User: The target is an HTH merR-type domain-containing protein from Bacillota.

Target sequence: MNIQAVSKKYGVSSDTLRYWERVGVIPPVTRNASGYRDYTPEDENWVHFTQCMRNAGVSIDILIEYTTLMMEGKQTIAARQSLLEEQRDKLQDQIDKLAAARDRLNGKLDGYAERMANLDESKYRKTK

Starting minibinder: QSMLEIIKELFKELIKELKDLGASDEELEDFTKIFNMAVADGMSHRRLLDLVADEAEEIERAQ

Computed backbone of the complex, before any changes:
């Protein structure tokens, strides 16, 4: 799959795809006989994983570290696992915080219109 | 005076040196784009410095 097709499929600009490869967020992409990028299914999985992680707020530095460890060989499997587990735990913490905020909003919304219609709001009104 | 501002100044000086050594405008424009994206992406100062050093070595090797 060429870079334009990958860009369209995953919603990642061609400049971003080149940037990720250049800085080591993703491994070197497969090249065809003419030297153009020809993404394999494995190359596409790296793009998709990176897009998902970046959208979730995982730092570029963490992703580079993961890919560096991956390319060093099987002796780094335990270190890679620890890195991914730490990121999973950080994501779970974010999920829990967002769920708590949603639950507080649901509580506030319950009966809100009637409560606020009966409330004297004069102390919150802007005068000048 | 920020570390990022110092890194940006080092980058600008490096671009001038690489041009004087014969690097093409296209190579330098590509390097500048990558650097600007790395800065915008919040890459750590250590990795930004490594990026600058590694790209400079690669361009010099190609001369």
């Amino acid at each position: 799959m060429n870079i334009q097709a990958v860009s369209k499929k995953y919603g990642v600009s061609s400049d971003t795809l080149r940037y990720w490869e250049r800085v080591g967020v993703i491994p070197p992409v497969t090249r065809n006989a003419s030297g153009y990028r020809d993404y394999t299914p494995e190359d596409e999985n790296w793009v998709h994983f990176t897009q998902c992680m970046r959208n979730a707020g995982v730092s570029i530095d963490i992703l580079i570290e993961y890919t560096t460890l991956m390319m060093e060989g099987k002796q780094t499997i335990a270190a890679r696992q620890s890195l991914l587990e730490e990121q999973r735990d950080k994501l779970q913490d974010q999920i829990d915080k967002l769920a708590a905020a949603r639950d507080r909003l649901n509580g506030k919304l319950d009966g809100y219109a009637e409560r606020m219609a009966n409330l004297d709001e004069s102390k919150y009104r802007k005068t000048k | 005076q920020s570390m990022l501002e110092i890194i940006k100044e080092l980058f600008k000086e490096l671009i001038k040196e690489l041009k004087d050594l014969g690097a093409s405008d296209e190579e330098l424009e590509d390097f500048t784009k990558i650097f600007n994206m790395a800065v915008a992406d919040g890459m750590s100062h250590r990795r930004l410095l490594d990026l600058v050093a590694d790209e400079a070595e690669e361009i010099e090797r190609a001369q």

All structures and binding outcomes here are computed, not measured.

The first trial makes the swaps D41L and E58L. Binder Asp41 hydrogen-bonds to target Tyr19, rests against Tyr19 and Ile60, and forms a salt bridge with Arg54. Binder Glu58 pairs with target Arg22. Do these swaps reduce predicted binding?

Model: Yes, predicted binding falls sharply, so the starting design remains the incumbent. The variant cannot be placed reliably on the target. Leucine offers neither a charge nor a side-chain hydrogen bond, so lost polar contacts are a likely cause, though each swap's share is unknown.

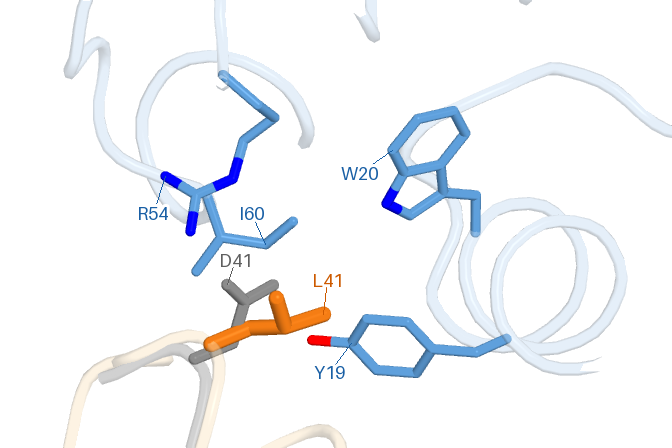
D41L is laid onto the earlier pose, with the old side chain gray, the new one orange, and target Tyr19, Trp20, Arg54 and Ile60 blue. The close-ups each come from a single predicted structure, whose polar contacts are dashed; only those that persist from model to model count as bonds in the text.

User: In the binder's loop, Met43 nestles against target Val23 and Ile60, while Ser44 hydrogen-bonds to target Asp61 through both backbone and side chain. If M43A and S44L were the only differences from the incumbent, would modelled binding remain the same?

Model: No, it is predicted to decrease greatly, and no dependable bound arrangement emerges. Alanine probably leaves a hydrophobic patch uncovered, and leucine lacks serine's hydroxyl. Either loss could matter.

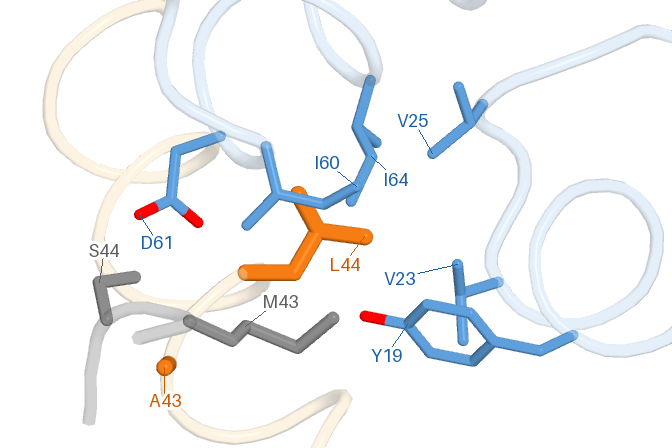
M43A and S44L are overlaid on the earlier pose near target Val23, Ile60 and Asp61.

User: Binder Ile34 lies against target Arg22, and binder Glu55 forms a salt bridge with that arginine. I'm curious whether I34M with E55L leaves the target bound more firmly in the predictions.

Model: No, about as firmly as predicted for the incumbent, which stays. Binder Met34 reaches target Arg18 as well as Arg22. Binder Leu55 leans on Arg22, and binder Asp54 picks up a salt bridge to it, which may make up for the one lost.

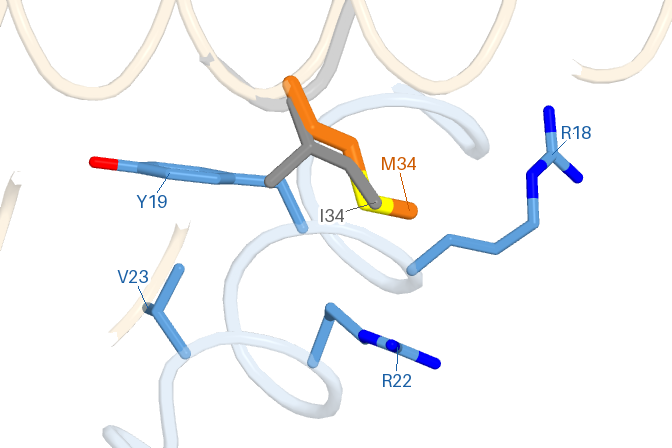
I34M is shown with target Arg18, Tyr19, Arg22 and Val23.

User: Binder Met43 touches target Val23 and Ile60, and binder Leu51, in helix 3, also meets Val23. Explain whether the M43H, L51Y variant gains or loses predicted affinity.

Model: It loses a great deal of predicted affinity, and its position on the target is uncertain. Both swaps put rigid, more polar rings where aliphatic side chains meet a nonpolar surface, which plausibly spoils the fit.

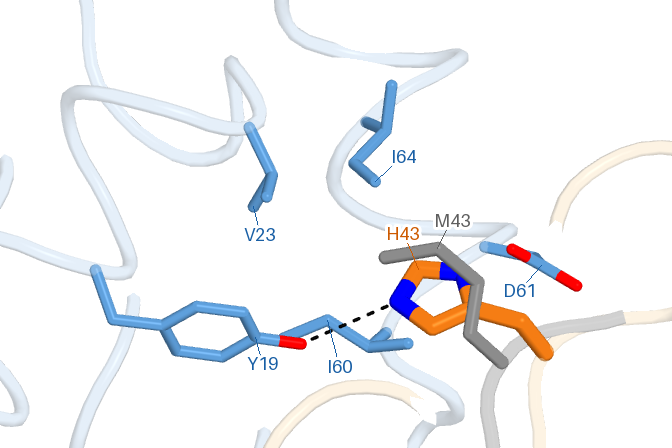
M43H appears among target Tyr19, Val23, Ile60 and Ile64.

User: Binder Ala38, in helix 2, sits against target Tyr19, and binder Glu58 pairs with target Arg22. Would A38G with E58Y tighten or loosen the modelled grip?

Model: Loosen it, the predictions say, and the new contacts are unresolved. Glycine removes a packing methyl group and tends to destabilize helices, while tyrosine gives up the negative charge facing the arginine. Both may contribute.

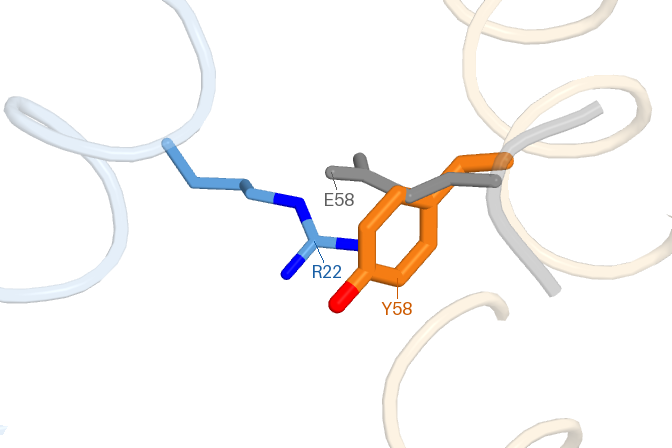
E58Y is drawn beside target Arg22.

User: Binder Glu55 and Glu58, both in helix 3, each form a salt bridge with target Arg22. What is the expected affinity change for the E55M, E58D variant?

Model: An increase is expected, and this variant becomes the incumbent. Binder Asp58 keeps the salt bridge, binder Asp54 adds one, and Met55 only grazes the arginine. The two aspartates may be better placed around its positive charge than the glutamates, but neither swap can be credited alone.

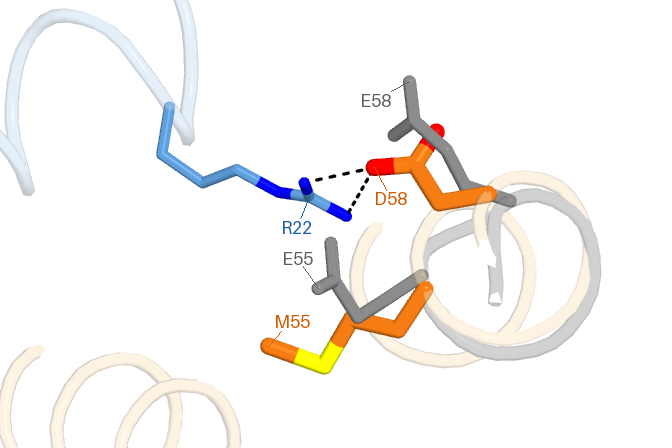
E58D and E55M are shown with target Arg22.

User: The next trial combines M37Q, R47E and L51M. Binder Met37 covers target Asp15, Thr16 and Tyr19; binder Arg47 lies along target Asp61 and Ile64; binder Leu51 meets target Val23. Does the combination reduce predicted binding?

Model: Yes, it reduces predicted binding severely, leaving no trustworthy picture of the complex. Glutamate could repel target Asp61, and glutamine is a more polar partner for the tyrosine ring than methionine. The part played by L51M cannot be separated out.

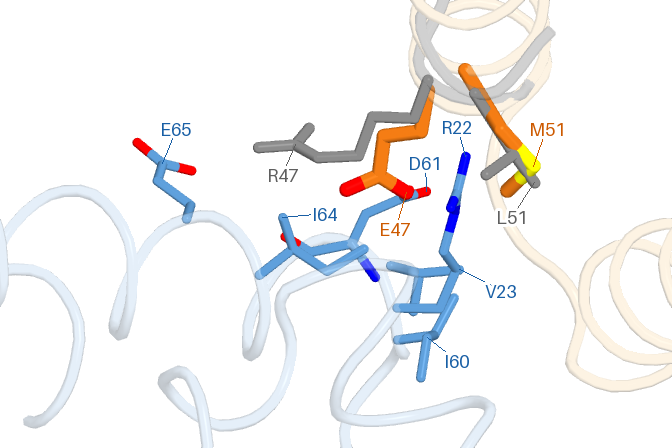
R47E and L51M are superimposed on the earlier pose near target Val23, Asp61, Ile64 and Glu65.

User: Binder Leu10 and Leu21, in helix 1, make no lasting contact with the target. With L10I and L21V as the only differences, would computed binding remain the same?

Model: Yes, computed binding stays about level, and the incumbent is retained. Neither new residue engages the target, and these conservative hydrophobic swaps seem to be tolerated by the fold.

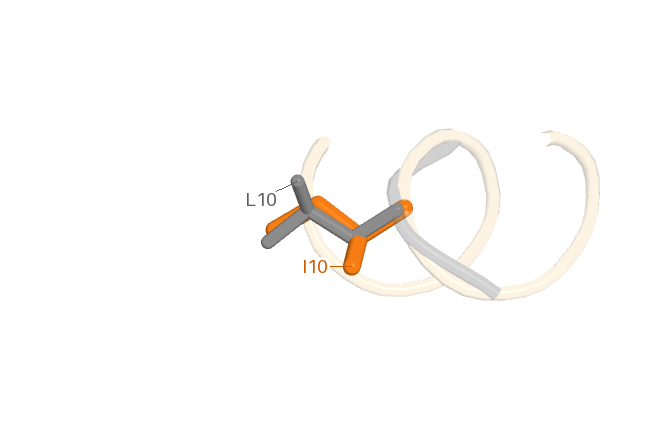
L10I is shown with no target residue close enough to draw.

User: Binder Glu17 in helix 1 and Asp30 in helix 2 also lack a regular target partner. Do E17K and D30E leave the target bound more firmly in the predictions?

Model: Yes, predicted binding is firmer, and both swaps carry forward. Binder Lys17 still has no target partner, binder Glu30 comes near the like-charged target Asp15, and binder Ile34 gains contact with target Tyr19. That packing might help, but neighboring negative charges would normally hurt, so the contacts offer only a partial explanation.

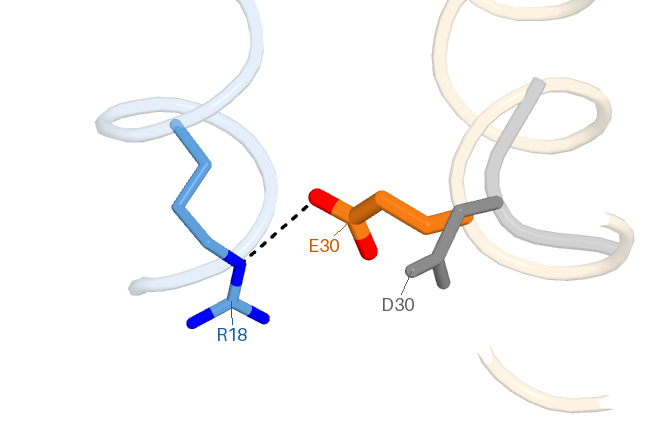
D30E appears alongside target Arg18.

User: Neither Gln1, at the binder's tip, nor Leu18, in its first helix, consistently touches the target. Explain whether the Q1P, L18G variant gains or loses computed affinity.

Model: It gains computed affinity and takes over as incumbent. Both positions remain out of the interface, so contacts do not explain the gain. Glycine usually weakens a helix, which makes this a poor basis for a general rule.

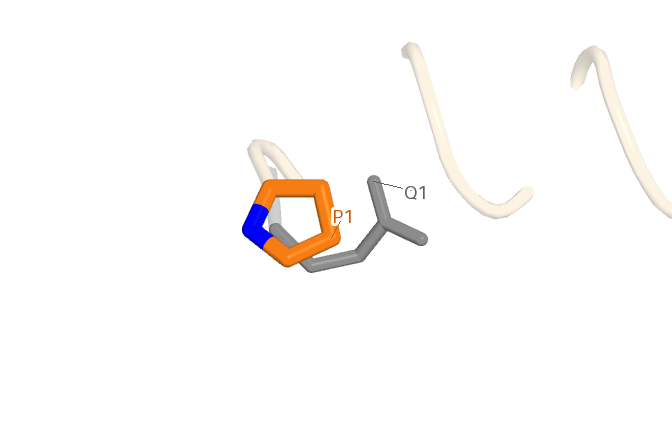
Q1P is pictured without any target residue nearby.

User: Binder His45 and Ala62, near opposite ends of helix 3, have no stable target contacts. Would H45D with A62S tighten or loosen the predicted grip?

Model: Neither, likely: the prediction is about the same, and the incumbent stands. The aspartate and serine find no target partner either, which fits the lack of change.

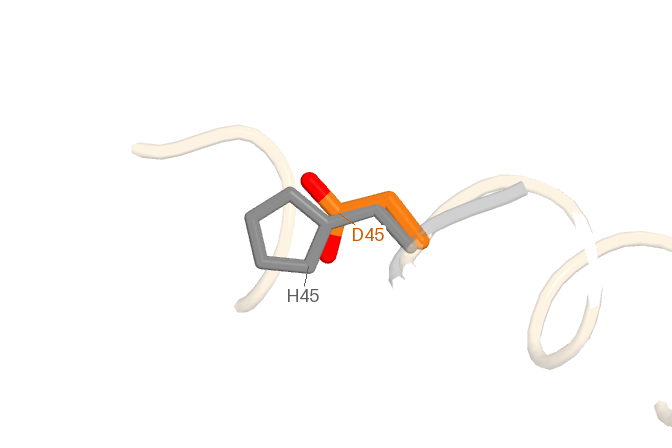
H45D is shown with no target residue in drawing range.

User: Binder Leu10, Glu13 and Ala62 all lack persistent contact with the target. What is the expected affinity change for L10I, E13K and A62S together?

Model: An increase is predicted, and all three join the incumbent. None gains a target contact, so the cause is unclear. L10I and A62S each appear in an earlier neutral trial, which hints at E13K, but their companion swaps differ and nothing isolates it.

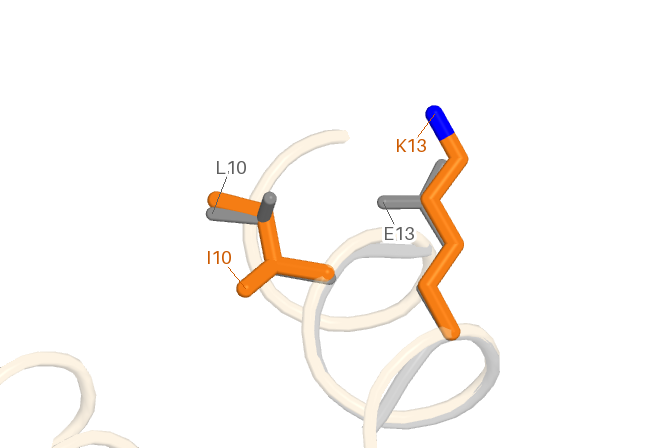
L10I and E13K are displayed with no target residue close by.

User: In the binder's loop, Gly42 brushes target Asp61, and Ser44 holds that aspartate through backbone and side-chain hydrogen bonds. Do G42R and S44T reduce modelled binding?

Model: Yes, modelled binding drops. Binder Arg42 only skims target Asp61, forming no salt bridge. Binder Thr44 presses against it and keeps the backbone bond, but loses the side-chain one. That loss, or the loss of glycine's freedom in the turn, may outweigh a new backbone hydrogen bond between binder Met37 and target Tyr19.

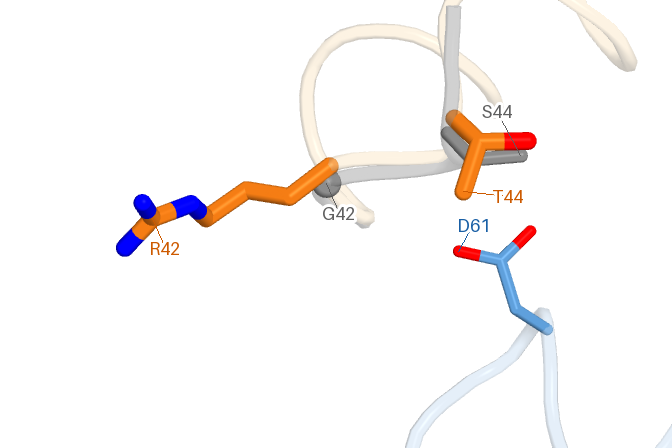
S44T and G42R are drawn with target Asp61.

User: Binder Glu30 grazes target Arg18, and binder Asp58 pairs with target Arg22. Binder Arg47 lies against target Asp61 and Ile64, bonding to the aspartate's backbone and pairing with its charge. If only E30D, R47E and D58N changed, would predicted binding hold?

Model: No, it is predicted to decrease steeply. Binder Glu47 puts a negative charge beside target Asp61, binder Asn58 hardly reaches target Arg22, and binder Asp30 has no regular partner. Binder Ile34 also loses target Tyr19, though binder Met37 gains target Thr16. Repulsion and lost salt bridges are the likely causes, consistent with the earlier trial containing R47E.

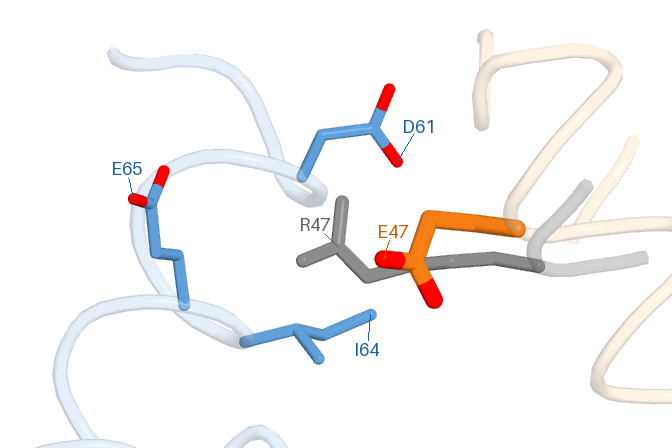
R47E is shown near target Asp61, Ile64 and Glu65.

User: Binder Ala38 rests on target Tyr19, and binder Met55 lightly contacts target Arg22. I'm curious whether A38V with M55Y gives firmer predicted binding.

Model: No, predicted binding is far weaker, and the variant has no well-defined placement. Branched valine may crowd target Tyr19 where alanine fits. Together with the A38G trial, this suggests a narrow size preference, although both trials also introduce a tyrosine near target Arg22 that could be responsible.

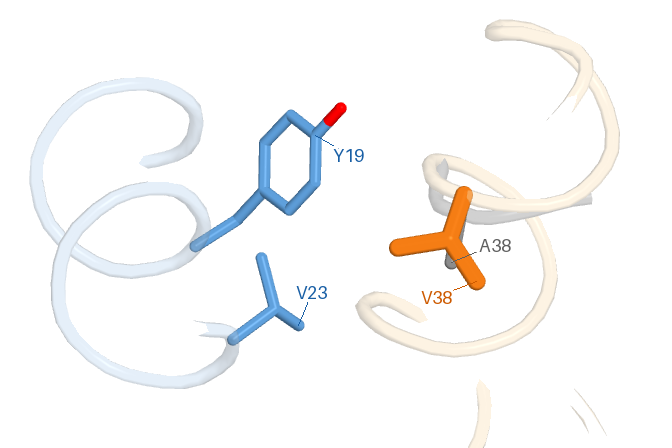
A38V appears with target Tyr19 and Val23.

User: Binder Glu30 skims target Arg18, binder Met37 spans target Asp15 and Tyr19, and binder Leu51 touches target Val23. Explain whether the E30D, M37A, L51I variant gains or loses modelled affinity.

Model: It loses modelled affinity by a wide margin. Binder Ala37 retains only target Tyr19, which binder Ala38 no longer touches, and binder Asp30 is disengaged. Binder Ile51 keeps target Val23, and binder Met43 adds target Ile64. Thinner packing along helix 2 after shortening the methionine is a plausible cause, but the other swaps may share the blame.

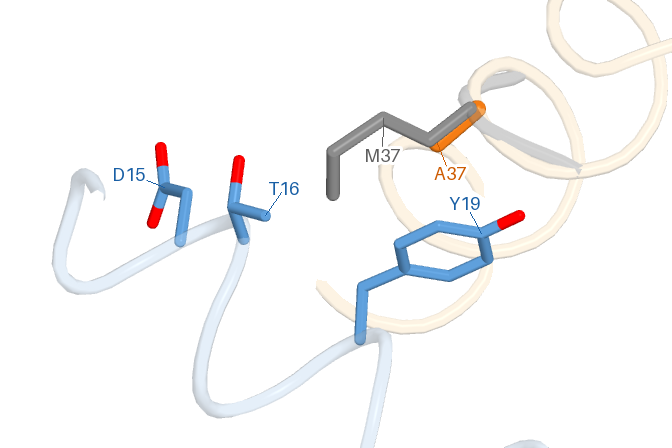
M37A is shown with target Asp15, Thr16 and Tyr19.

User: Binder Met43 covers target Val23 and Ile60, with binder Leu51 also on Val23. Would M43A with L51V tighten or loosen the computed grip?

Model: Loosen it greatly, by prediction. Binder Val51 still meets target Val23, but binder Ala43 scarcely reaches target Ile60 and Asp61, and binder Arg47 loses its packing and salt bridge with Asp61. Binder Met37 gains target Thr16, and binder Asp54 gains a backbone hydrogen bond with target Arg22. The smaller side chains probably underfill the hydrophobic patch and unsettle its neighbors.

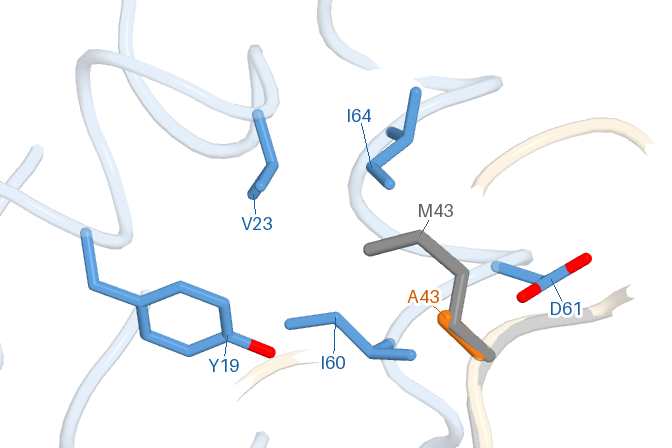
M43A is drawn among target Val23, Ile60, Asp61 and Ile64.

User: Which design comes out best overall?

Model: The incumbent from trial 12, predicted to bind far better than the start and with a confidently modelled interface. It carries Q1P, L10I, E13K, E17K, L18G, D30E, E55M, E58D and A62S.

Final sequence: PSMLEIIKEIFKKLIKKGKDLGASDEELEEFTKIFNMAVADGMSHRRLLDLVADMAEDIERSQ

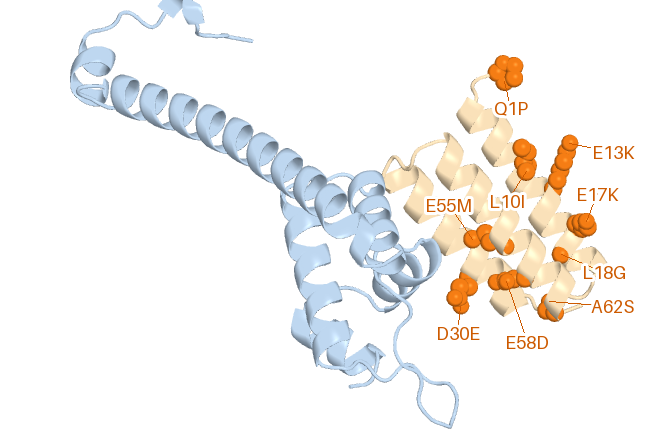
The whole final complex shows the target in pale blue and the binder in pale orange, with side chains that differ from the start as orange spheres.

User: What does this target want from a binder?

Model: The predictions favor a hydrophobic center bordered by complementary charges, though every trial combines swaps, so individual preferences are inferences. On the binder, Ile34, a long Met37 and a small Ala38 surround target Tyr19, while Met43 and Leu51 cover the patch formed by target Val23 and Ile60.

Around that center, binder Asp41 bonds with target Tyr19 and Arg54, binder Ser44 and Arg47 hold target Asp61, and binder Lys33 pairs with target Asp15. Target Arg22 appears to want acidic partners, supplied by binder Asp54 and Asp58, which leaves position 55 free to be methionine or leucine. Swaps away from the interface can also improve predicted binding, for reasons the contacts do not reveal.

The predictions argue against shrinking binder Met37 or Met43 or making them polar, resizing Ala38, disturbing the Gly42 to Ser44 loop, removing the acid at 41 or 58, and placing a negative charge at 47.